# Shaping a minibinder against the FtsQ POTRA domain

The starting design is a 94-residue minibinder with three helices and a short strand. It sits against the POTRA domain of the cell division protein FtsQ from Xanthomonas campestris pv. campestris.

Target sequence: WPLARLRVSGDFKRVPAEELRAVVLPYARSGFFAVKLQDAQDAIARLPWVESAQVRKRWPDVLEVHVVEH

Starting binder: MDPEIAELIAFLERIRARVRRHPEDARRLLRRLKRQLRKHAPHIARLRARKGPPPGPNEIVLELAPAPDDADDNADPDTILENIDDLIAQLEAL

This is the structural model for those sequences.
């Protein structure tokens, strides 16, 4: 069951969205029923510009990420 | 609650119980679960569209490179159970 879309929300205007996508992609390729959301969240939170991140799924195929920048 | 959603939740609960008792069957049970979800996907999409999400300040949607449909078929039983619980919670919120 593929995750096809990444939905990013938060307060960021010059978002390195491609950086987020690159970090998330290996986790999302596991699929809806195999993805380890906490691991994806932790990987995003390690980015230098990220203060906090929340990762959720929205059925059928969306990975949702809420990001707070520094 | 929508009767089709309630029926789907009951089905998911039965699959979850079977995976807990028989984790060796998790791949087969997951495939059965996926077939049922494909049948209901258009109806759930309509329900979500009708209930409109709260407006976000800024949202960006990016495409992910498609993985094979079977990428999660060999997920470990505990990960499958966690993701079934998450899906039930999302359906209950509809």
């Amino acid at each position: 069951w593929p995750l096809a879309r990444l939905r990013v929300s938060g307060d960021f205007k010059r978002v390195p969205a491609e950086e987020l996508r690159a970090v998330v992609l290996p986790y999302a390729r596991s699929g809806f029923f195999a993805v380890k959301l906490q691991d994806a969240q932790d990987a995003i939170a390690r980015l230098p510009w990220v203060e906090s991140a929340q990762v959720r799924k929205r059925w059928p195929d969306v990975l949702e990420v809420h990001v707070v920048e520094h | 609650m929508d009767p089709e959603i309630a029926e789907l939740i009951a089905f998911l609960e039965r699959i979850r119980a079977r995976v807990r008792r028989h984790p060796e069957d998790a791949r087969r049970l997951l495939r059965r679960l996926k077939r049922q979800l494909r049948k209901h996907a258009p109806h759930i999409a309509r329900l979500r569209a009708r209930k409109g999400p709260p407006p976000g300040p800024n949202e960006i949607v990016l495409e992910l490179a498609p993985a094979p449909d079977d990428a999660d078929d060999n997920a470990d039983p505990d990960t499958i159970l966690e993701n079934i619980d998450d899906l039930i919670a999302q359906l209950e919120a509809l």

The binder's second and third helices gather around the target's Trp1, Phe33 and Trp59. Its strand and the adjoining Leu64 pair, backbone to backbone, with the target's Ala4, Leu6 and Val8, and a long loop reaches toward the target's Arg29 and Ala34.

Every structure and outcome here comes from computation, and none from a laboratory measurement. Each mutant is built on the best design so far, called the template, and compared with it. Substitutions always refer to the binder.

## 1. L37I and A67K

What happens with L37I in the second helix and A67K in the long loop? The mutant ranks worse, so the template stays.

The binder's Ile37 touches the target's Trp1, Phe33 and Trp59, just as leucine does. Lys67, however, loses alanine's contact with the target's Arg29, and the nearby binder Asp69 loses its backbone hydrogen bond to the target's Trp1. A positive side chain may be unwelcome beside arginine, though isoleucine's different shape could also contribute.

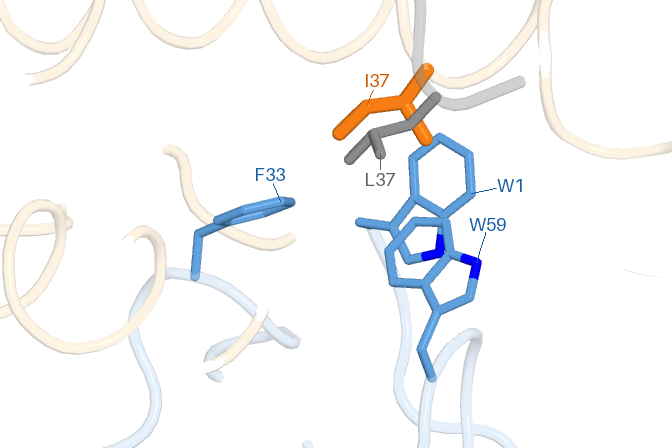
L37I beside the target's Trp1, Phe33 and Trp59, with the old side chain gray, the new one orange and target residues blue. Here and below, any dashes link polar atoms that lie close in one sampled model; a bond that most other predictions lack is treated as absent in the text.

## 2. A75V and L87M

How do A75V in the long loop and L87M in the third helix fare? They are predicted to strengthen binding greatly, and both enter the template.

Where alanine meets only the target's Ala34, the binder's Val75 also reaches Phe33. Met87 keeps leucine's contacts with the target's Phe33 and Trp59 and adds Phe32. A larger branched group and a flexible, unbranched one plausibly cover these aromatic rings more fully, but their shares of the gain cannot be separated.

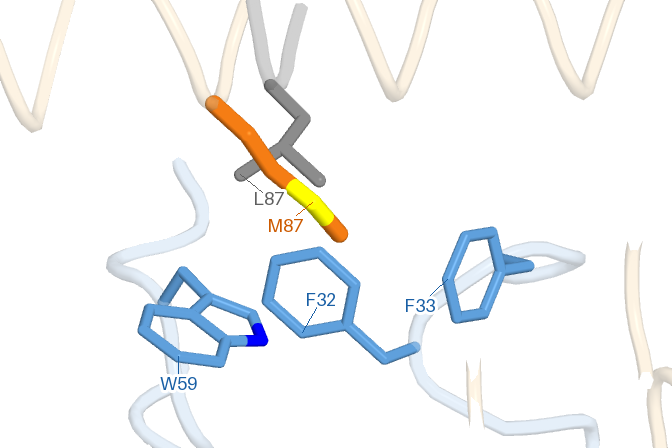
L87M with the target's Phe32, Phe33 and Trp59.

## 3. N58T and L62G

What follows from N58T just before the strand and L62G within it? The pair underperforms in silico and is set aside.

The binder's Thr58 settles against the target's Phe12, which asparagine only grazes. Gly62 keeps the backbone bond to the target's Leu6 but has no side chain to replace leucine's packing against Leu6, Ala17 and Arg21. Strand pairing alone probably cannot make up for that lost surface.

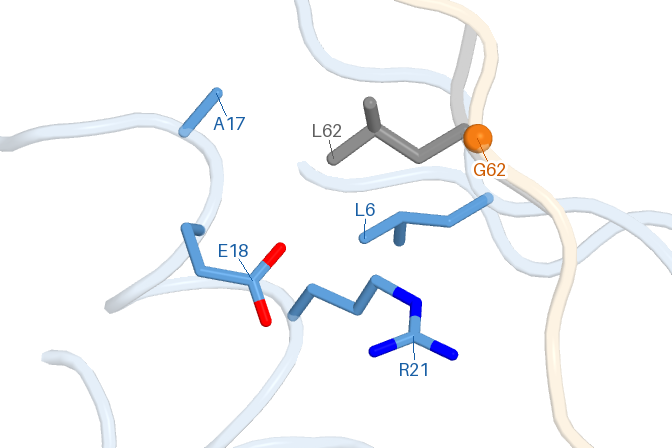
L62G with the target's Leu6, Ala17, Glu18 and Arg21.

## 4. R48W and G52D

What comes of R48W in the second helix and G52D in the following loop? This mutant ranks better and becomes the template.

The binder's Arg48 holds a positive charge close to the target's Arg58. Tryptophan removes that charge while still lying against Arg58 and hydrogen bonding to the backbone of the target's Trp59. The binder's Asp52 forms salt bridges with the target's Arg7 and Arg58, where glycine makes no lasting contact. Both substitutions appear to suit this basic patch, and either could drive the gain.

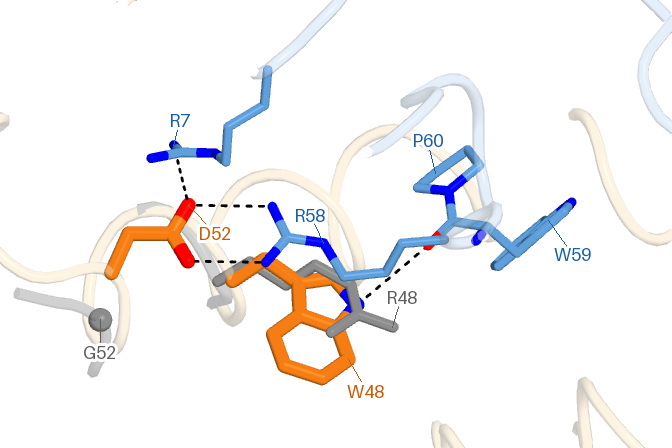
R48W and G52D with the target's Arg7, Arg58, Trp59 and Pro60.

## 5. I60V and N83D

Do I60V in the strand and N83D in the third helix change the ranking? It stays about level, and the template is retained.

The binder's shorter Val60 keeps its backbone bond to the target's Val8 and still touches Phe12, but its packing against Val8 and Ala17 goes. Asp83 turns asparagine's hydrogen bond with the target's Lys57 into a salt bridge, while losing the bond to the Phe33 backbone. Aspartate offers charge but lacks asparagine's donor group, so the trade may be roughly even.

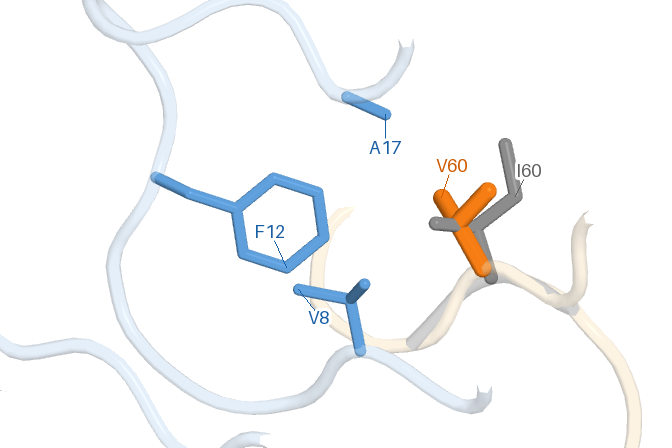
I60V with the target's Val8, Phe12 and Ala17.

## 6. D69S and N83Y

Where do D69S in the long loop and N83Y in the third helix leave the design? It ranks far worse, and neither is kept.

The binder's Ser69 touches the target's Ser30 but lacks aspartate's backbone bond to Trp1. Tyr83 still hydrogen bonds to the target's Lys57, while its backbone partner shifts from Phe33 to Val35. The binder's Leu33 also leaves the target's Phe33. The bulky ring may crowd this region, or the loop may have lost an anchor.

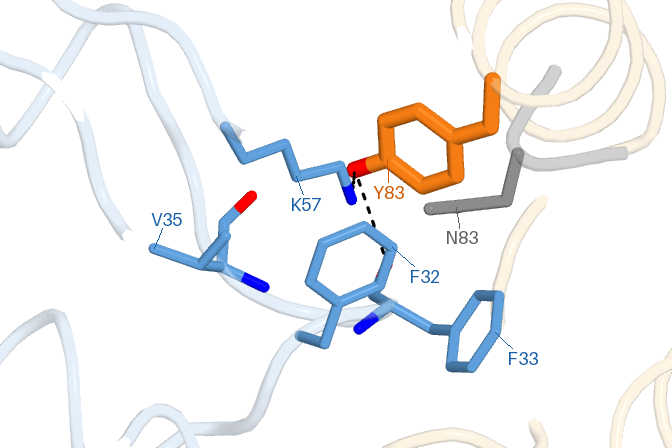
N83Y with the target's Phe32, Phe33, Val35 and Lys57.

## 7. K34W and L62Y

What is the effect of K34W in the second helix with L62Y in the strand? Predicted binding weakens sharply, and the template stands.

Like lysine, the binder's Trp34 rests on the target's Trp1 and Phe33. Tyr62 keeps leucine's contacts, adds the target's Val8 and hydrogen bonds to Glu18. Elsewhere, the binder's Leu8 and Ala41 both lose the target's Trp59, and Ala41 also loses Trp1. The larger rings may unseat the helices, showing that local gains need not improve the whole interface.

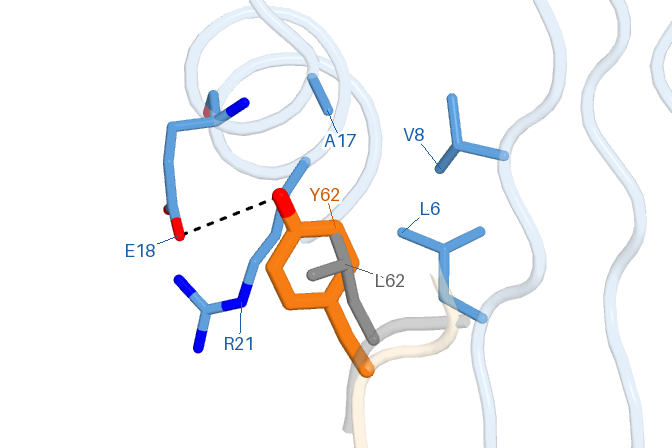
L62Y with the target's Leu6, Val8, Ala17, Glu18 and Arg21.

## 8. N58G and I60V

How does N58G before the strand combine with I60V within it? The mutant performs much like the template, which remains in place.

The binder's Gly58 makes the same backbone bond to the target's Gly10 as asparagine, an interaction that needs no side chain. Val60 again keeps its strand pairing and its contact with the target's Phe12 while giving up packing against Val8 and Ala17. That extra reach of isoleucine seems dispensable.

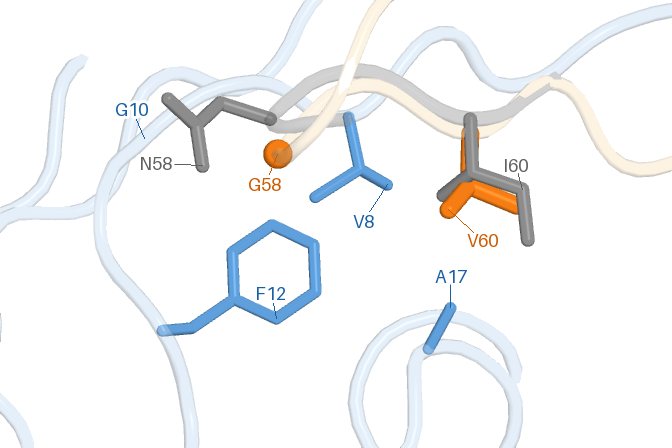
I60V and N58G with the target's Val8, Gly10, Phe12 and Ala17.

## 9. I44K and L64A

What about I44K in the second helix and L64A just past the strand? They underperform by a wide margin in silico and are dropped.

The binder's Leu64 nestles among the target's Leu3, Ala4, Arg5, Leu6 and Leu25, whereas alanine retains only the packing and backbone bond with Ala4. Lys44 still touches the target's Trp59 but puts a charge where isoleucine offers only hydrocarbon, and the binder's Ala41 loses its target contacts. Either nonpolar site could account for the decline.

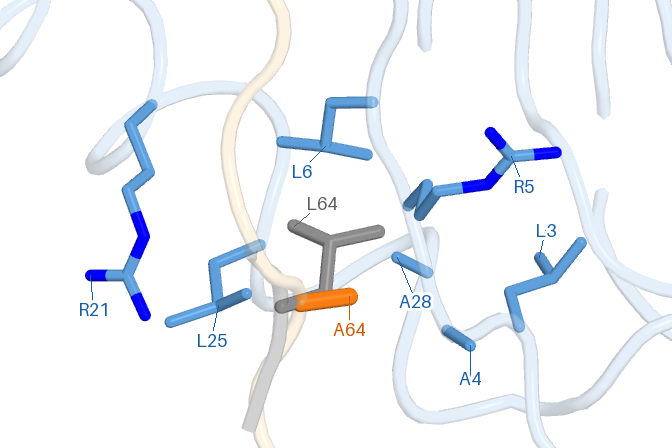
L64A with the target's Leu3, Ala4, Arg5, Leu6 and Leu25.

## 10. L33F and D52E

How does the design respond to L33F in the second helix and D52E in the following loop? It ranks worse, leaving the template unchanged.

The binder's new phenylalanine meets the target's Phe33 as leucine does, but the binder's Val75 loses touch with that target ring. Glu52 preserves the salt bridges to the target's Arg7 and Arg58, yet its longer side chain comes close to the target's Glu64. Crowding at one site and repulsion at the other are both plausible costs.

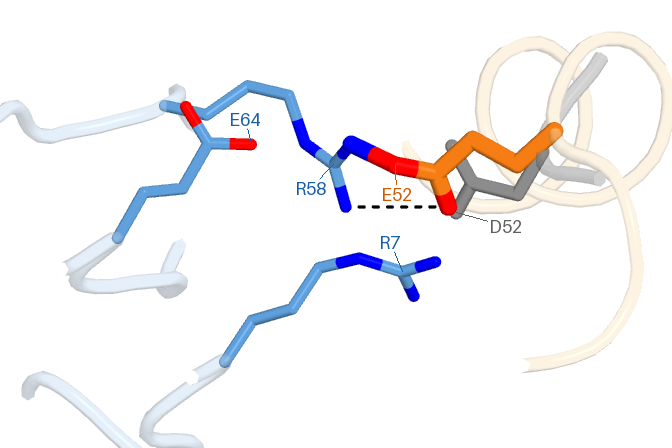
D52E with the target's Arg7, Arg58 and Glu64.

## 11. W48M and D52G

What do W48M in the second helix and D52G in the following loop do? They are predicted to weaken binding greatly and are not carried forward.

The binder's Met48 lies against the target's Arg58 and Trp59 but cannot donate tryptophan's hydrogen bond to the Trp59 backbone. Gly52 forfeits the salt bridges to the target's Arg7 and Arg58. Position 48 remains uncharged, so merely avoiding repulsion seems insufficient, although the two losses cannot be weighed separately.

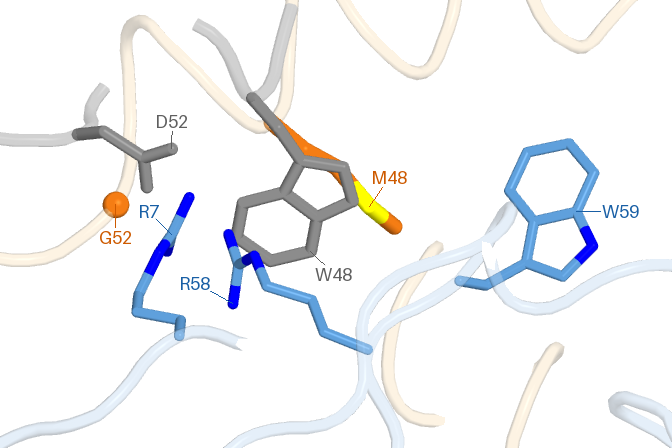
W48M and D52G with the target's Arg7, Arg58 and Trp59.

## 12. V61I and V75T

Does the prediction move with V61I in the strand and V75T in the long loop? It hardly shifts, so the template is kept.

The binder's Ile61 adds the target's Arg7 to valine's contact with Arg5. Thr75, shaped like valine but more polar, stays against the target's Phe33 and lets go of Ala34. Both keep a branched side chain, which may be enough to preserve the fit.

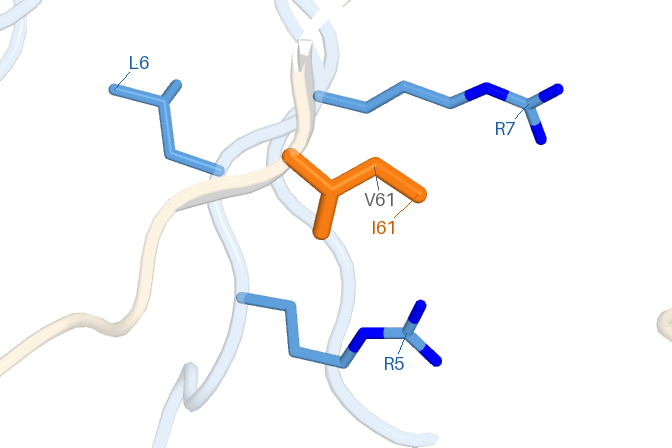
V61I with the target's Arg5, Leu6 and Arg7.

## 13. L8M and A45P

What results from L8M in the first helix and A45P in the second? The mutant underperforms in silico and is discarded.

The binder's Leu8 touches the target's Trp59 and its Ala45 touches Pro60, but neither replacement holds a stable contact. The binder's Ile44 also leaves the target's Trp59, while its Lys51 gains a salt bridge to the target's Asp61. Proline lacks the backbone hydrogen that helices rely on, so a distorted helix is a reasonable suspect.

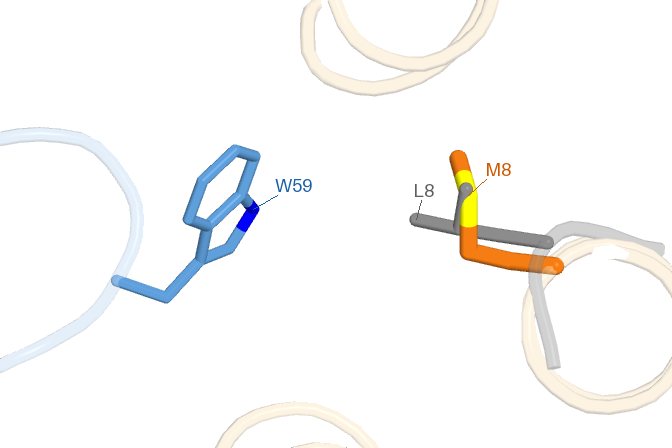
L8M with the target's Trp59.

## 14. V61I and V75I

How do V61I in the strand and V75I in the long loop compare with the template? They rank about equally with it and are not adopted.

This time the binder's Ile61 touches only the target's Arg5, as valine does. Ile75 reproduces valine's contacts with the target's Phe33 and Ala34. The extra carbons find no new partners, which may explain why they bring no benefit.

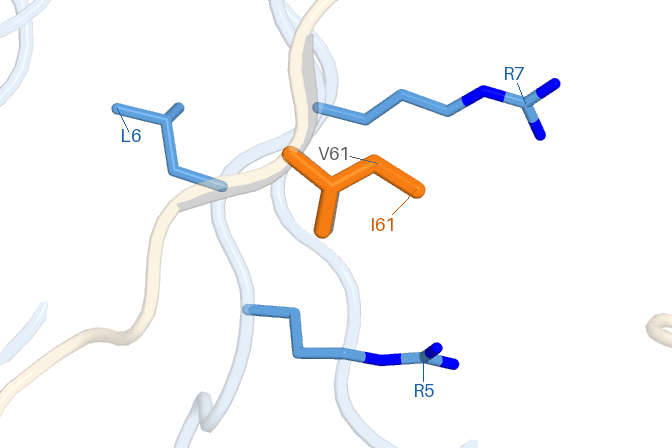
V61I with the target's Arg5, Leu6 and Arg7.

## 15. A67Q and D69Y

What do A67Q and D69Y, both in the long loop, bring? Predicted binding is essentially unchanged, and so the template stays.

The binder's Gln67 keeps alanine's contact with the target's Arg29 and adds Pro2. Tyr69 preserves the backbone bond to the target's Trp1 and lays its side chain against Trp1 and Pro2. Unlike lysine and serine at these positions, both retain the existing contacts, which may be why they are tolerated.

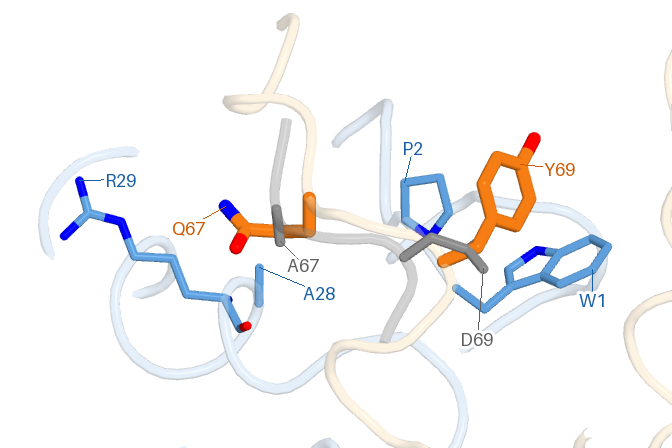
A67Q and D69Y with the target's Trp1, Pro2, Ala28 and Arg29.

## 16. L33I and Q90K

Where does a mutant with L33I in the second helix and Q90K in the third land? It ranks far worse and does not replace the template.

The binder's Ile33, like leucine, touches the target's Phe33. Lys90 keeps glutamine's bond to the backbone of the target's Lys57 but loses the bond to Trp59 and the packing against Arg58. The binder's Leu8 and Ala41 lose target contacts too. A positive charge beside the target's Lys57 and Arg58 may be costly, as may isoleucine's branching within a helix.

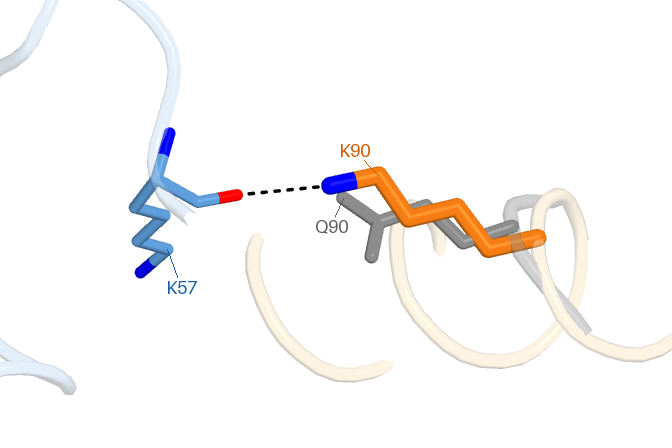
Q90K with the target's Lys57, the old binder laid onto the new pose.

## 17. R18A and N58G

What difference do R18A in the first helix and N58G before the strand make? There is little in silico, and the template holds.

Neither arginine nor alanine at binder position 18 makes lasting contact with the target. Gly58 once more maintains the backbone bond to the target's Gly10, suggesting that asparagine's side chain contributes little.

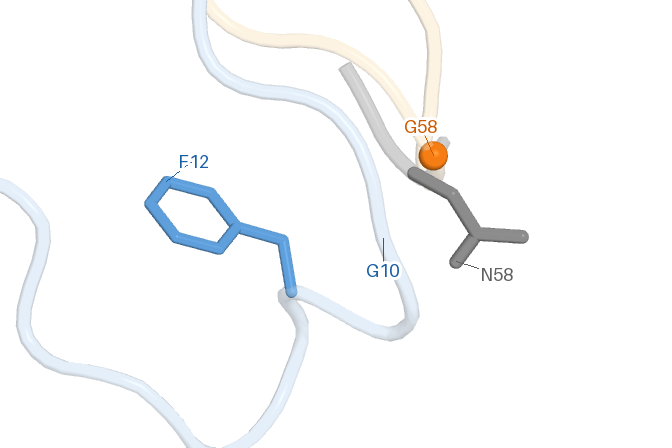
N58G with the target's Gly10 and Phe12.

## 18. P57M and Q90L

How do P57M before the strand and Q90L in the third helix perform? They rank about level with the template, which is retained.

The binder's Met57 merely brushes the target's Phe12, where proline has no stable contact. Leu90 gives up glutamine's hydrogen bonds to the backbone of the target's Lys57 and Trp59, and lies against Arg58 and Trp59. Nonpolar packing may compensate, so lost hydrogen bonds alone probably do not explain the Q90K mutant's decline.

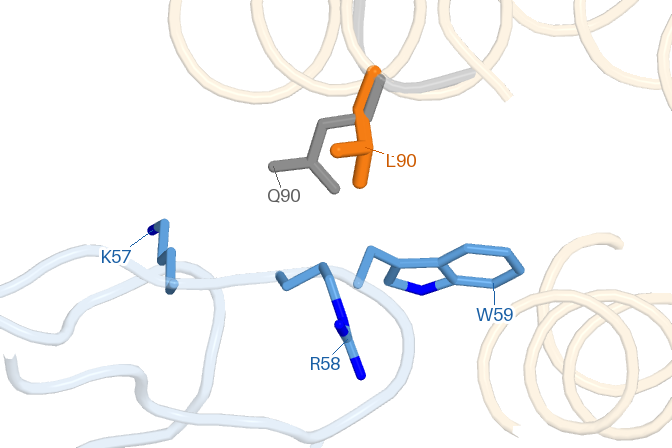
Q90L with the target's Lys57, Arg58 and Trp59.

## The resulting design

The best design overall is mutant 4, carrying A75V, L87M, R48W and G52D. It ranks far better than the starting design, and its interface is predicted with confidence.

Final binder: MDPEIAELIAFLERIRARVRRHPEDARRLLRRLKRQLRKHAPHIARLWARKDPPPGPNEIVLELAPAPDDADDNVDPDTILENIDDMIAQLEAL

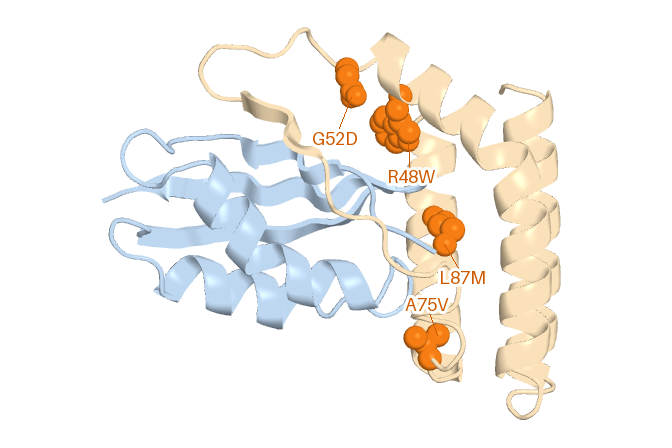
The whole final complex, with the target pale blue, the binder pale orange and side chains that differ from the start as orange spheres.

## What this target wants from a binder

Because substitutions come in pairs, preferences at single positions are inferences. Around the target's Trp1, Phe32, Phe33 and Trp59, the predictions favor close nonpolar packing: leucine at binder positions 8, 33 and 37, isoleucine at 44, methionine at 87 and a branched side chain at 75, with alanine at 41 and 45.

Along the target's strand, they favor intact backbone pairing, with leucines at binder positions 62 and 64 covering the nearby surface. Valine or isoleucine serves at 60 and 61, and 58 needs no side chain.

At the target's Arg7, Lys57 and Arg58, they favor binder Trp48 together with Asp52, asparagine or aspartate at 83, and an uncharged glutamine or leucine at 90.

The predictions argue against positive charge beside the target's basic residues, proline within the second helix, and stripping the side chains from binder positions 62 and 64. They also disfavor the mutants with aromatic rings at binder positions 33, 34, 62 or 83, even where those rings add contacts.